# Changing a minibinder against an ArsR-type helix-turn-helix protein

The target was a bacterial protein containing an ArsR-type helix-turn-helix domain. Its largely helical binding site combined a hydrophobic surface, rich in leucine and methionine, with polar and charged side chains.

Target sequence: MENEQVQIEEKIDYSSADQERDIETASRSLKAMSHPLRLMILCKLGEGEFSVQDIVDNVGTSQSNISQHLAILRDKGILSARKDANKVFYKVSDFKTLKLIDMMREVFCSKHN

Starting binder, 63 residues: SPEEVERRYAELEKEFPRMTRLELARTILRLFNYGIKVAGNPRLYRATKRAILKAMERLAQVD

Predicted complex (target, then binder):
């Protein structure tokens, strides 16, 4: 597990034009994560896909407040949304963003004091 | 040692106001990696989390 994470990070080249684009994307994602409620939402989501109600039940504030922060994360390109009947589901939008969120979750969420 | 790392974080945090958005992002990514590496040491882990949060707080303020 740690070797895979190191290998994945070592594949991200921070010394070229692609690196500048990758860091720009990471900086915007990190900025959007820099809110306590959005961190809690991202801790719940991880690699999963959850309805707005599932997220509200876990995080514990109003549905309106959660929906507002979910919209911010979607508009910044961090989350993608999918409608199914009368429910809206959210998940992390791509692999690079998911890797960043996994690092955040290992440091801030659930498994550690 | 944890004391030495904590002193280095204090010095690093003095640089945050002068860092660009990209420099802060690079710093935060390095701190995440270090936090994962030191997860078995509670003192280092907490200090590293604190440094990350301070860097993220500054990043939220940068255009």
């Amino acid at each position: 597990m740690e070797n895979e994470q190191v290998q994945i990070e070592e594949k991200i080249d921070y010394s070229s034009a692609d690196q500048e684009r990758d860091i720009e994307t990471a900086s915007r994602s990190l900025k959007a994560m820099s809110h306590p409620l959005r961190l809690m939402i991202l801790c719940k989501l991880g690699e999963g896909e959850f309805s707005v109600q599932d997220i509200v039940d876990n995080v514990g504030t109003s549905q309106s407040n959660i929906s507002q922060h979910l919209a911010i994360l979607r508009d910044k390109g961090i989350l993608s949304a999918r409608k199914d009947a009368n429910k809206v589901f959210y998940k992390v939008s791509d692999f690079k963003t998911l890797k960043l969120i996994d690092m955040m979750r290992e440091v801030f969420c659930s498994k550690h004091n | 040692s944890p004391e030495e790392v904590e002193r280095r974080y204090a010095e690093l945090e003095k640089e945050f106001p002068r860092m660009t958005r990209l420099e802060l992002a690079r710093t935060i990514l390095r701190l995440f990696n270090y936090g994962i590496k030191v997860a078995g040491n509670p003192r280092l882990y907490r200090a590293t989390k604190r440094a990350i949060l301070k860097a993220m707080e500054r990043l939220a303020q940068v255009d």

Every target-binder structure here was computed, and every outcome was predicted from those models rather than measured. Each mutant was made from, and compared with, the best design so far, called the reference.

## L22M

Leu22, in the binder's second helix, lay against target Ile23 and Glu24. With methionine there, predicted affinity rose, and the mutant became the reference. Met22 kept both partners, while binder Phe32 gained target Leu30 and binder Tyr45 lost target His112. These contacts did not clearly explain the gain.

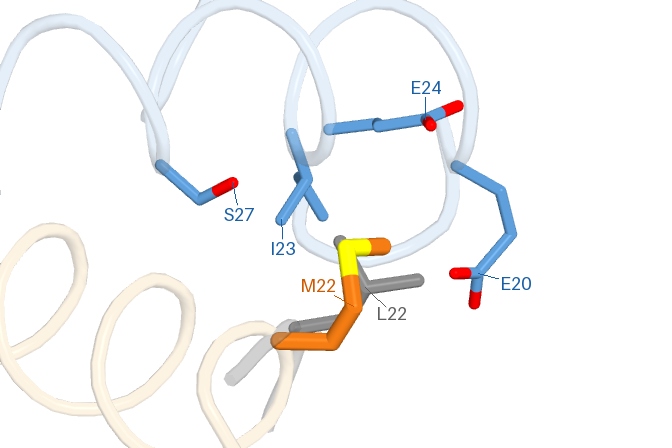
L22M near target Ile23 and Glu24, with the old side chain gray, the new one orange and target residues blue. Throughout, dashed lines are the polar contacts of just the one model drawn; the text counts only contacts that most of the models share.

## K49G

Lys49, in the binder's third helix, rested on target Val107 and Phe108. Predicted binding was greatly improved by glycine, and the change was kept.

Gly49 only grazed target Met103 and Met104, but the whole binder shifted. Its Phe32 left target Leu30 and reached Lys96 and Lys99, and its Leu29 met target Ala26. Glycine usually costs helix stability, but removing a long, charged side chain may have let this helix settle better against a hydrophobic surface.

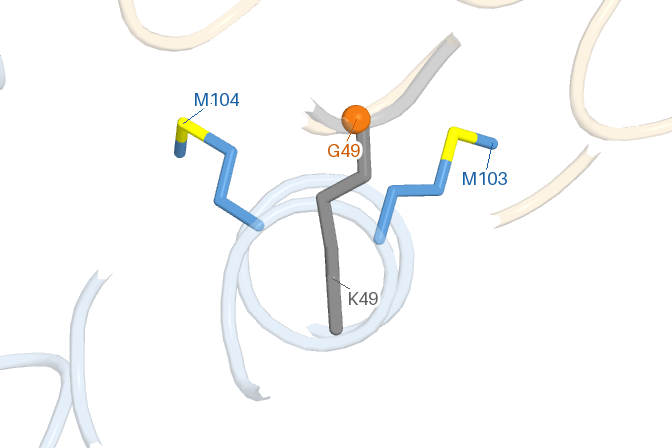
K49G beside target Met103 and Met104, with the old binder overlaid on the new pose.

## M22L, F32Y, Y34E and A60D

Binder Met22 touched target Glu20, Ile23 and Glu24, and binder Phe32 touched target Lys96, Lys99, Leu100 and Met103. The binder's Tyr34 had no consistent partner, while its Ala60 made backbone hydrogen bonds to target Lys31 and Ser34.

This mutant was predicted to bind better, and all four changes were carried forward, undoing L22M. The new residues kept those contacts, except with target Glu20. Tyrosine's hydroxyl might suit the nearby lysines, as might aspartate's charge near target Lys31, but no single change could be credited.

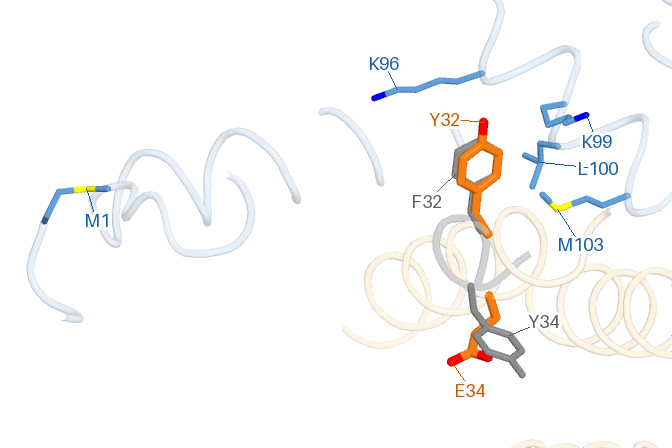
F32Y and Y34E, with target Lys96, Lys99, Leu100 and Met103.

## I28E

Binder Ile28 made a hydrophobic contact with target Leu30. Predicted affinity fell sharply with glutamate, and the reference stood. The mutant could not be placed reliably on the target, probably because burying a carboxylate against leucine is costly.

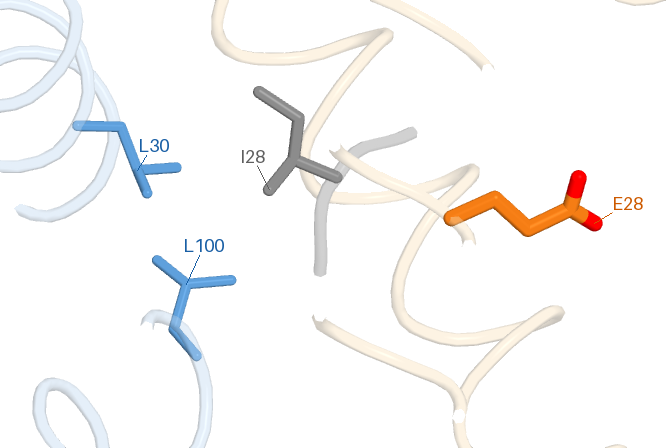
I28E overlaid on the reference pose, near target Leu30 and Leu100.

## M56V

Binder Met56 reached target Met33 and Ser34. The valine mutant was predicted to bind far worse and was dropped. Val56 touched target Ser34 and Leu39 but lost Met33, suggesting that a short, branched side chain could not match methionine's flexible reach.

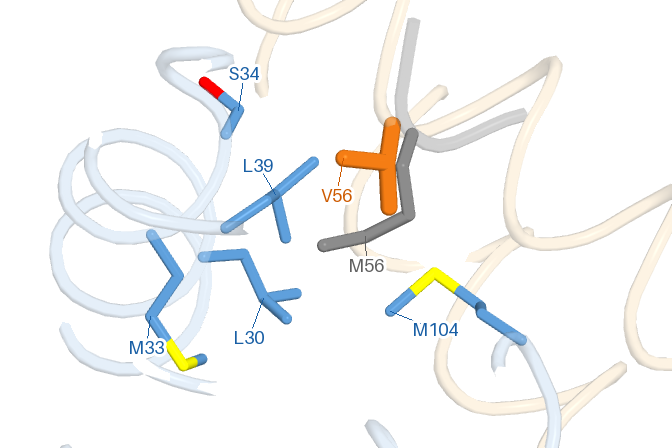
M56V among target Met33, Ser34 and Leu39.

## M56A

The same binder methionine, lying against target Met33 and Ser34, was next cut back to alanine. Predicted affinity was much lower, so Met56 stayed. No dependable binding arrangement emerged; as with valine, the smaller residue probably left space unfilled.

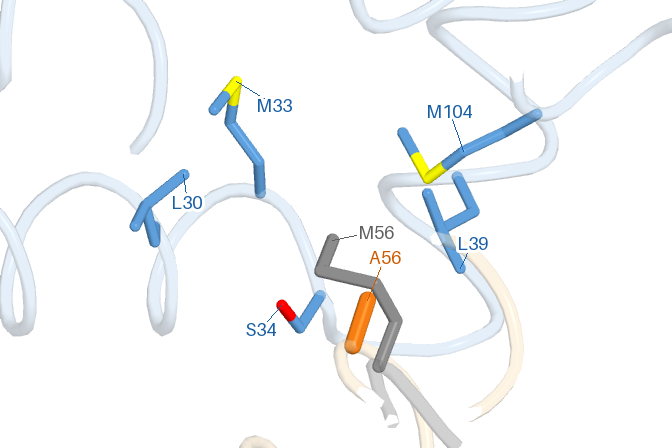
M56A among target Met33, Ser34 and Leu39.

## L59F

Binder Leu59 lay against target Leu30 and Lys31, with a backbone hydrogen bond to the latter. Phenylalanine was predicted to be very harmful and was not kept. The binder's position became uncertain, perhaps because the rigid ring, although hydrophobic, did not fit leucine's space.

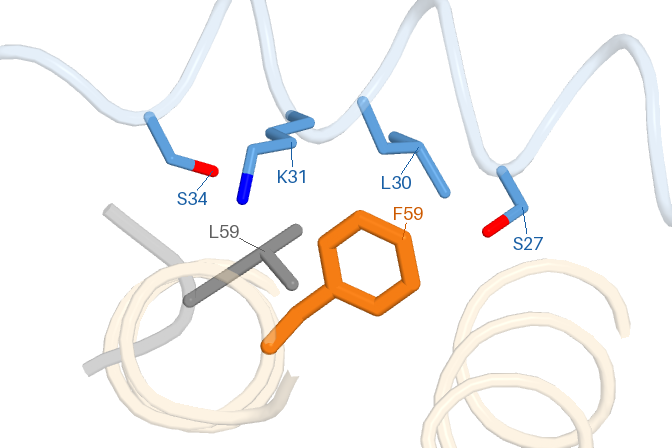
L59F beside target Leu30 and Lys31.

## L53D

Binder Leu53 nestled against target Met104, Val107 and Phe108. With aspartate, predicted binding was greatly reduced, and leucine was retained. The modelled complex was unreliable. A likely cause was that these three nonpolar partners offered nothing to compensate for stripping water from a charge.

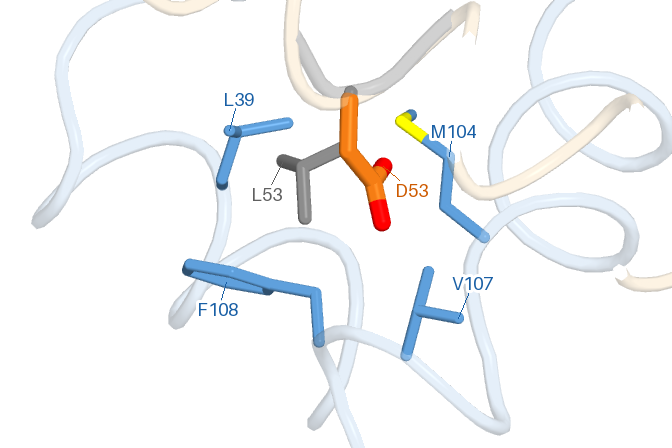
L53D overlaid on the reference pose, with target Met104, Val107 and Phe108.

## R50Q

Binder Arg50 only brushed target Val107. Glutamine left predicted binding essentially unchanged, and the reference stood. Gln50 made the same glancing contact, while binder Arg46 lost its packing against target Glu106. The arginine at binder position 50 apparently contributed little.

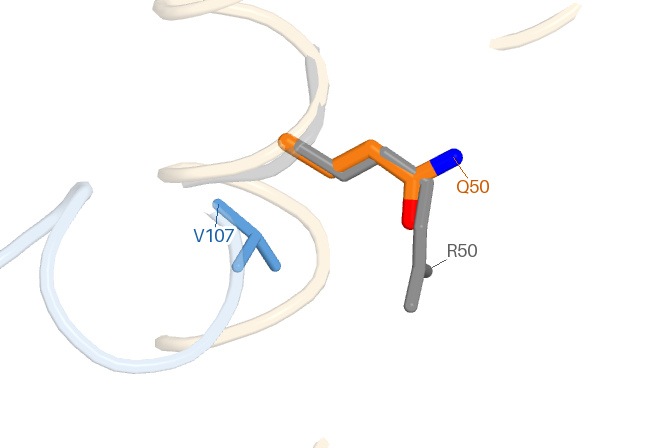
R50Q beside target Val107.

## L22Y, R26Y, R50Y and L59K

Binder Leu22 and Arg26 both touched target Ile23, with the leucine also reaching Glu24. Binder Arg50 grazed target Val107, and binder Leu59 met target Leu30 and Lys31. Predicted affinity fell steeply, and none of the changes was kept. No trustworthy placement was found. A charged lysine beside target Leu30 was a plausible cause, but the tyrosines could also have contributed.

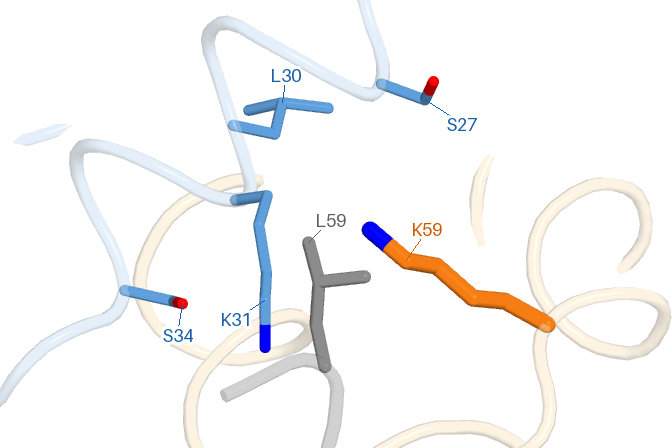
L59K overlaid on the reference pose, near target Leu30 and Lys31.

## R50F

Binder Arg50, in marginal contact with target Val107, was changed to phenylalanine. The change was predicted to be harmless but brought no clear gain and was not adopted. The ring lay more fully against that valine, and binder Arg26 gained a salt bridge to target Glu20. Extra contacts evidently need not raise predicted affinity.

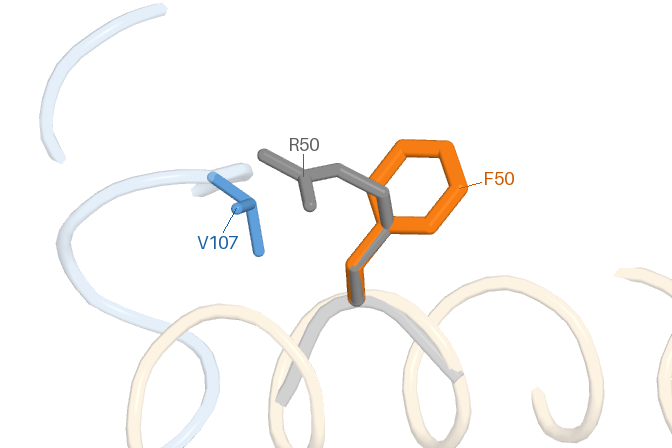
R50F beside target Val107.

## A25V, N41D, G49A and M56F

Binder Ala25 touched target Ser27, while Asn41, in a binder loop, had no regular partner. Binder Gly49 skimmed target Met103, Met104 and Val107, and binder Met56 met target Met33 and Ser34. The combination was predicted to bind much worse and was discarded.

The binder's Val25 added target Ala26 and Leu30, its Ala49 rested on target Met103, and its Phe56 added target Leu30, Leu100 and Met104. However, binder Arg21 lost its salt bridge to target Glu24, and binder Leu22 and Tyr32 lost target Ile23 and Lys96, respectively. Together, the larger side chains may have wedged other parts of the interface apart.

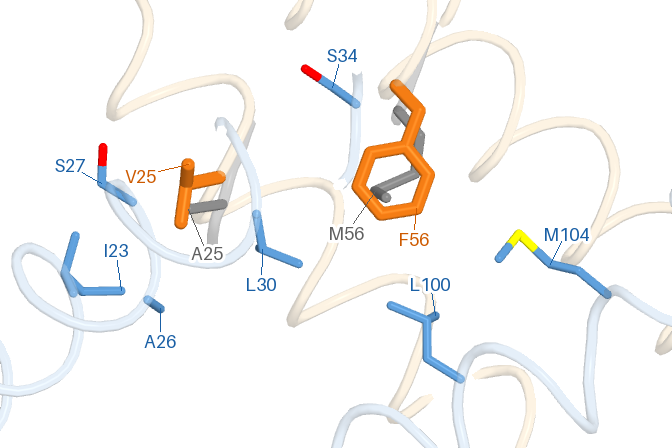
M56F and A25V, with target Ala26, Ser27, Leu30, Ser34, Leu100 and Met104.

## Q61E

Binder Gln61 scarcely reached target Lys31. Predicted affinity was about the same with glutamate, so the reference remained. Glu61 formed no salt bridge with that lysine and was probably too peripheral to matter, although binder Arg26 gained one with target Glu20.

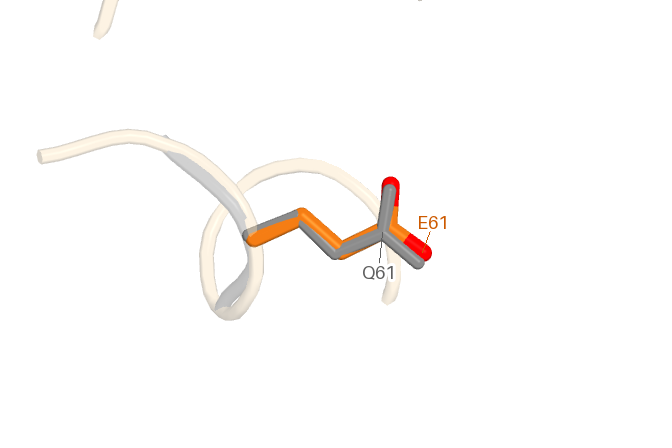
Q61E, with no target residue near enough to be drawn.

## Y32D

Binder Tyr32 lay among target Lys96, Lys99, Leu100 and Met103. Predicted affinity was far lower with aspartate, and tyrosine stayed. The binder had no well-defined position. Despite the nearby positive charges, this patch seemed to need a broad ring against its hydrophobic side chains and the lysines' carbon chains.

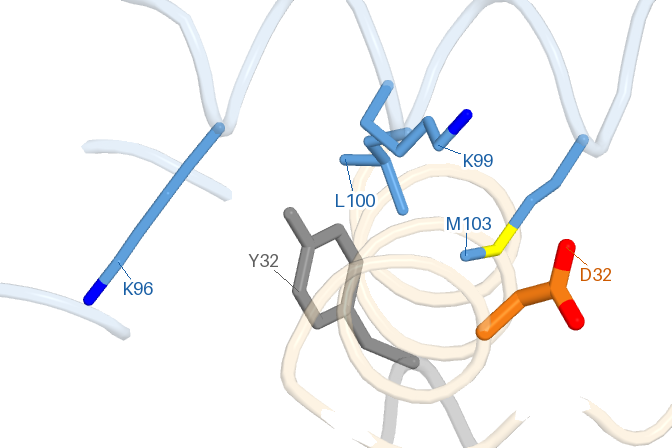
Y32D overlaid on the reference pose, among target Lys96, Lys99, Leu100 and Met103.

## R26N, L53H, L59H and D60E

Binder Arg26 touched target Ile23, and binder Leu53 touched target Met104, Val107 and Phe108. Between them, binder Leu59 and Asp60 engaged target Leu30, Lys31 and Ser34. Predicted binding was severely reduced, and the set was dropped. The model was too uncertain to assign contacts. Exchanging two interface leucines for polar histidines was a likely burden, though neither change was tested alone.

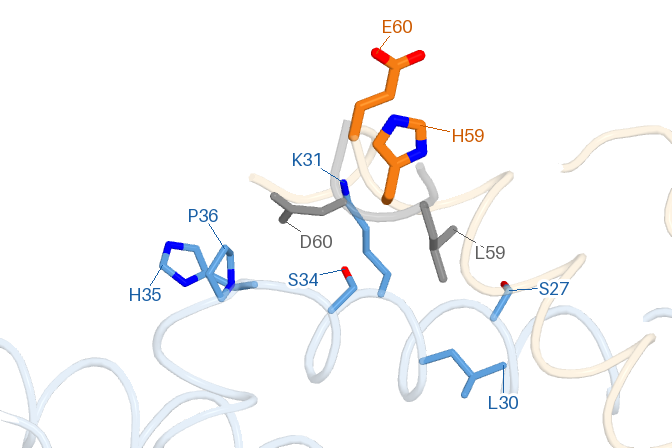
D60E and L59H overlaid on the reference pose, near target Leu30, Lys31 and Ser34.

## Y45T

Binder Tyr45 lay against target Asp102 and Met103 and hydrogen-bonded to the aspartate. Threonine made predicted affinity fall a long way and was not retained. Thr45 only brushed target Met103 and Glu106. Although it also carries a hydroxyl, it was probably too short to replace either the hydrogen bond or the ring's packing.

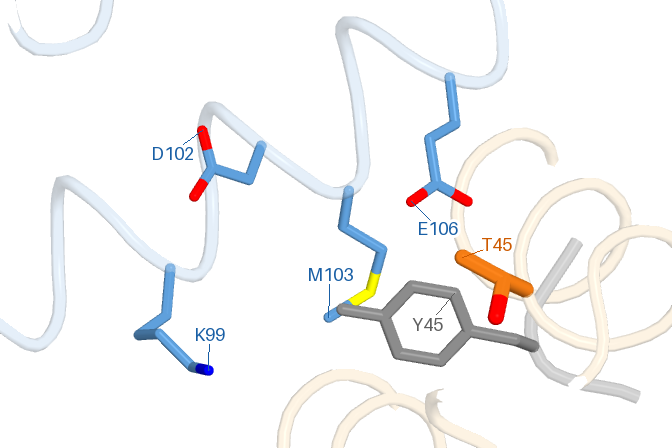
Y45T near target Asp102, Met103 and Glu106.

## Y32F, Y45E, L59K and D60E

Binder Tyr32 occupied the patch around target Leu100, and binder Tyr45 bonded to target Asp102. Binder Leu59 and Asp60 both made backbone hydrogen bonds to target Lys31. The four changes together were predicted to be very harmful, leaving the reference in place. No convincing complex emerged. Repulsion could have contributed, between binder Glu45 and target Asp102 or between binder Lys59 and target Lys31.

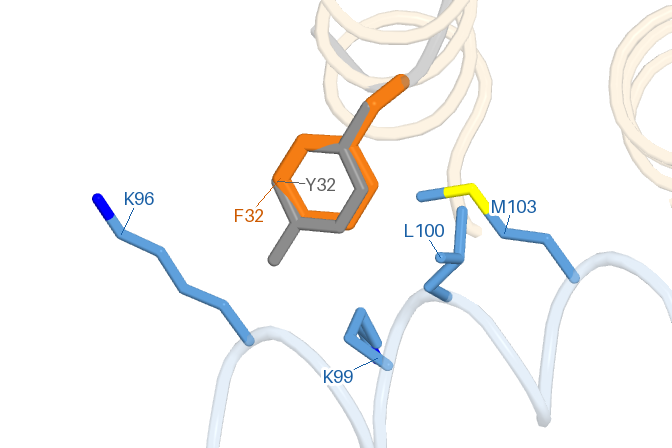
Y32F overlaid on the reference pose, among target Lys96, Lys99, Leu100 and Met103.

## R21K, A25N, L29M and I52Y

Binder Arg21 formed a salt bridge with target Glu24 and a hydrogen bond with target Ser27, which binder Ala25 also touched. The binder's Leu29 grazed target Ile23, Ala26 and Leu30, and its Ile52 sat against target Leu100, Met103 and Met104.

This mutant had much lower predicted affinity and was set aside. Its placement was unresolved. Tyrosine may have crowded the isoleucine's hydrophobic niche, but the four effects could not be separated.

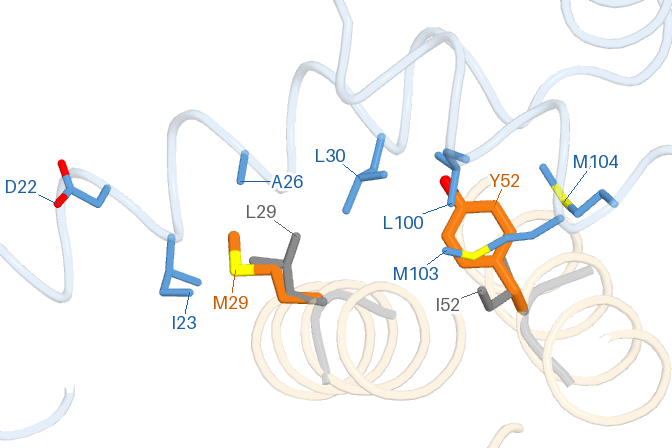
I52Y and L29M overlaid on the reference pose, with target Ile23, Ala26, Leu30, Leu100, Met103 and Met104.

## L22Y, G35I, R50L and L53V

Binder Leu22 touched target Ile23 and Glu24, and binder Leu53 met target Met104, Val107 and Phe108. Binder Gly35 and Arg50 lightly contacted target Met103 and Val107, respectively. Predicted binding was greatly reduced, and the changes were discarded. With no reliable geometry, the cause remained open: added bulk at binder positions 22 and 35, or lost reach at 53, might have spoiled the fit.

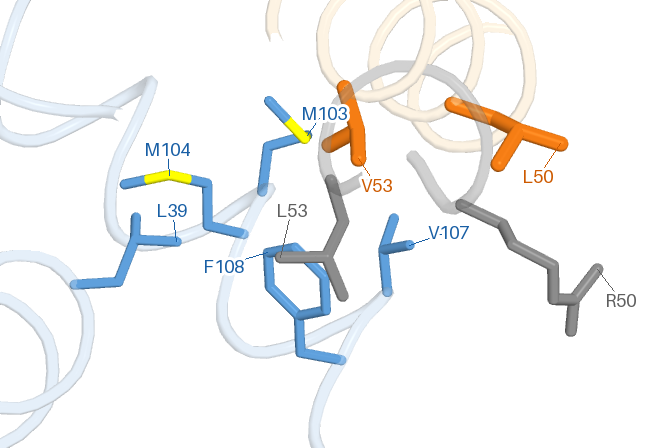
L53V and R50L near target Met104, Val107 and Phe108.

## The resulting design

The best design came from the third mutant and was predicted to bind far better than the start. It differed from the start by F32Y, Y34E, K49G and A60D.

Final sequence: SPEEVERRYAELEKEFPRMTRLELARTILRLYNEGIKVAGNPRLYRATGRAILKAMERLDQVD

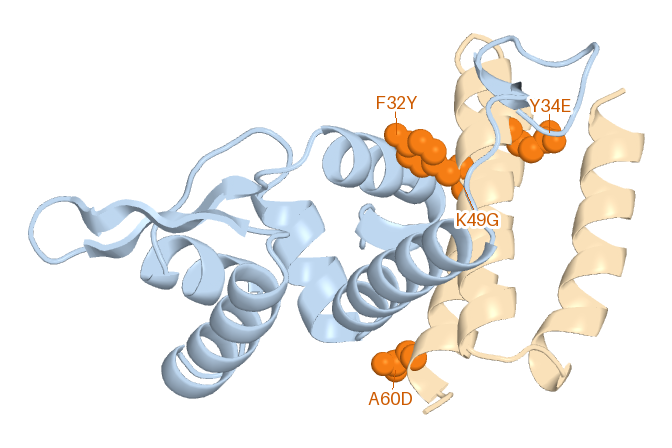
The final complex, with the target pale blue, the binder pale orange and side chains that differ from the start as orange spheres.

## What this target wants from a binder

The predictions favored a closely fitted hydrophobic core. Binder Ile28 and Leu59 covered target Leu30, while binder Ile52 and Leu53 covered the target helix from Leu100 to Phe108. At binder position 56, a long, flexible methionine reached target Met33 and Ser34. Replacing binder Lys49 with glycine gave the largest predicted gain, apparently by making room.

Around that core, the models favored an aromatic ring at binder position 32 and a tyrosine at 45 that could reach target Asp102. Binder Arg21 and Arg46 made salt bridges with target Glu24 and Glu106, although their individual value was not tested. Binder positions 50 and 61 tolerated the single changes tried, without predicted benefit.

The predictions argued against acidic residues at binder positions 28, 32 and 53, shorter side chains at 45 and 56, and a bulky ring at 59. Enlarging several interface residues together was also disfavored, even when it created new contacts.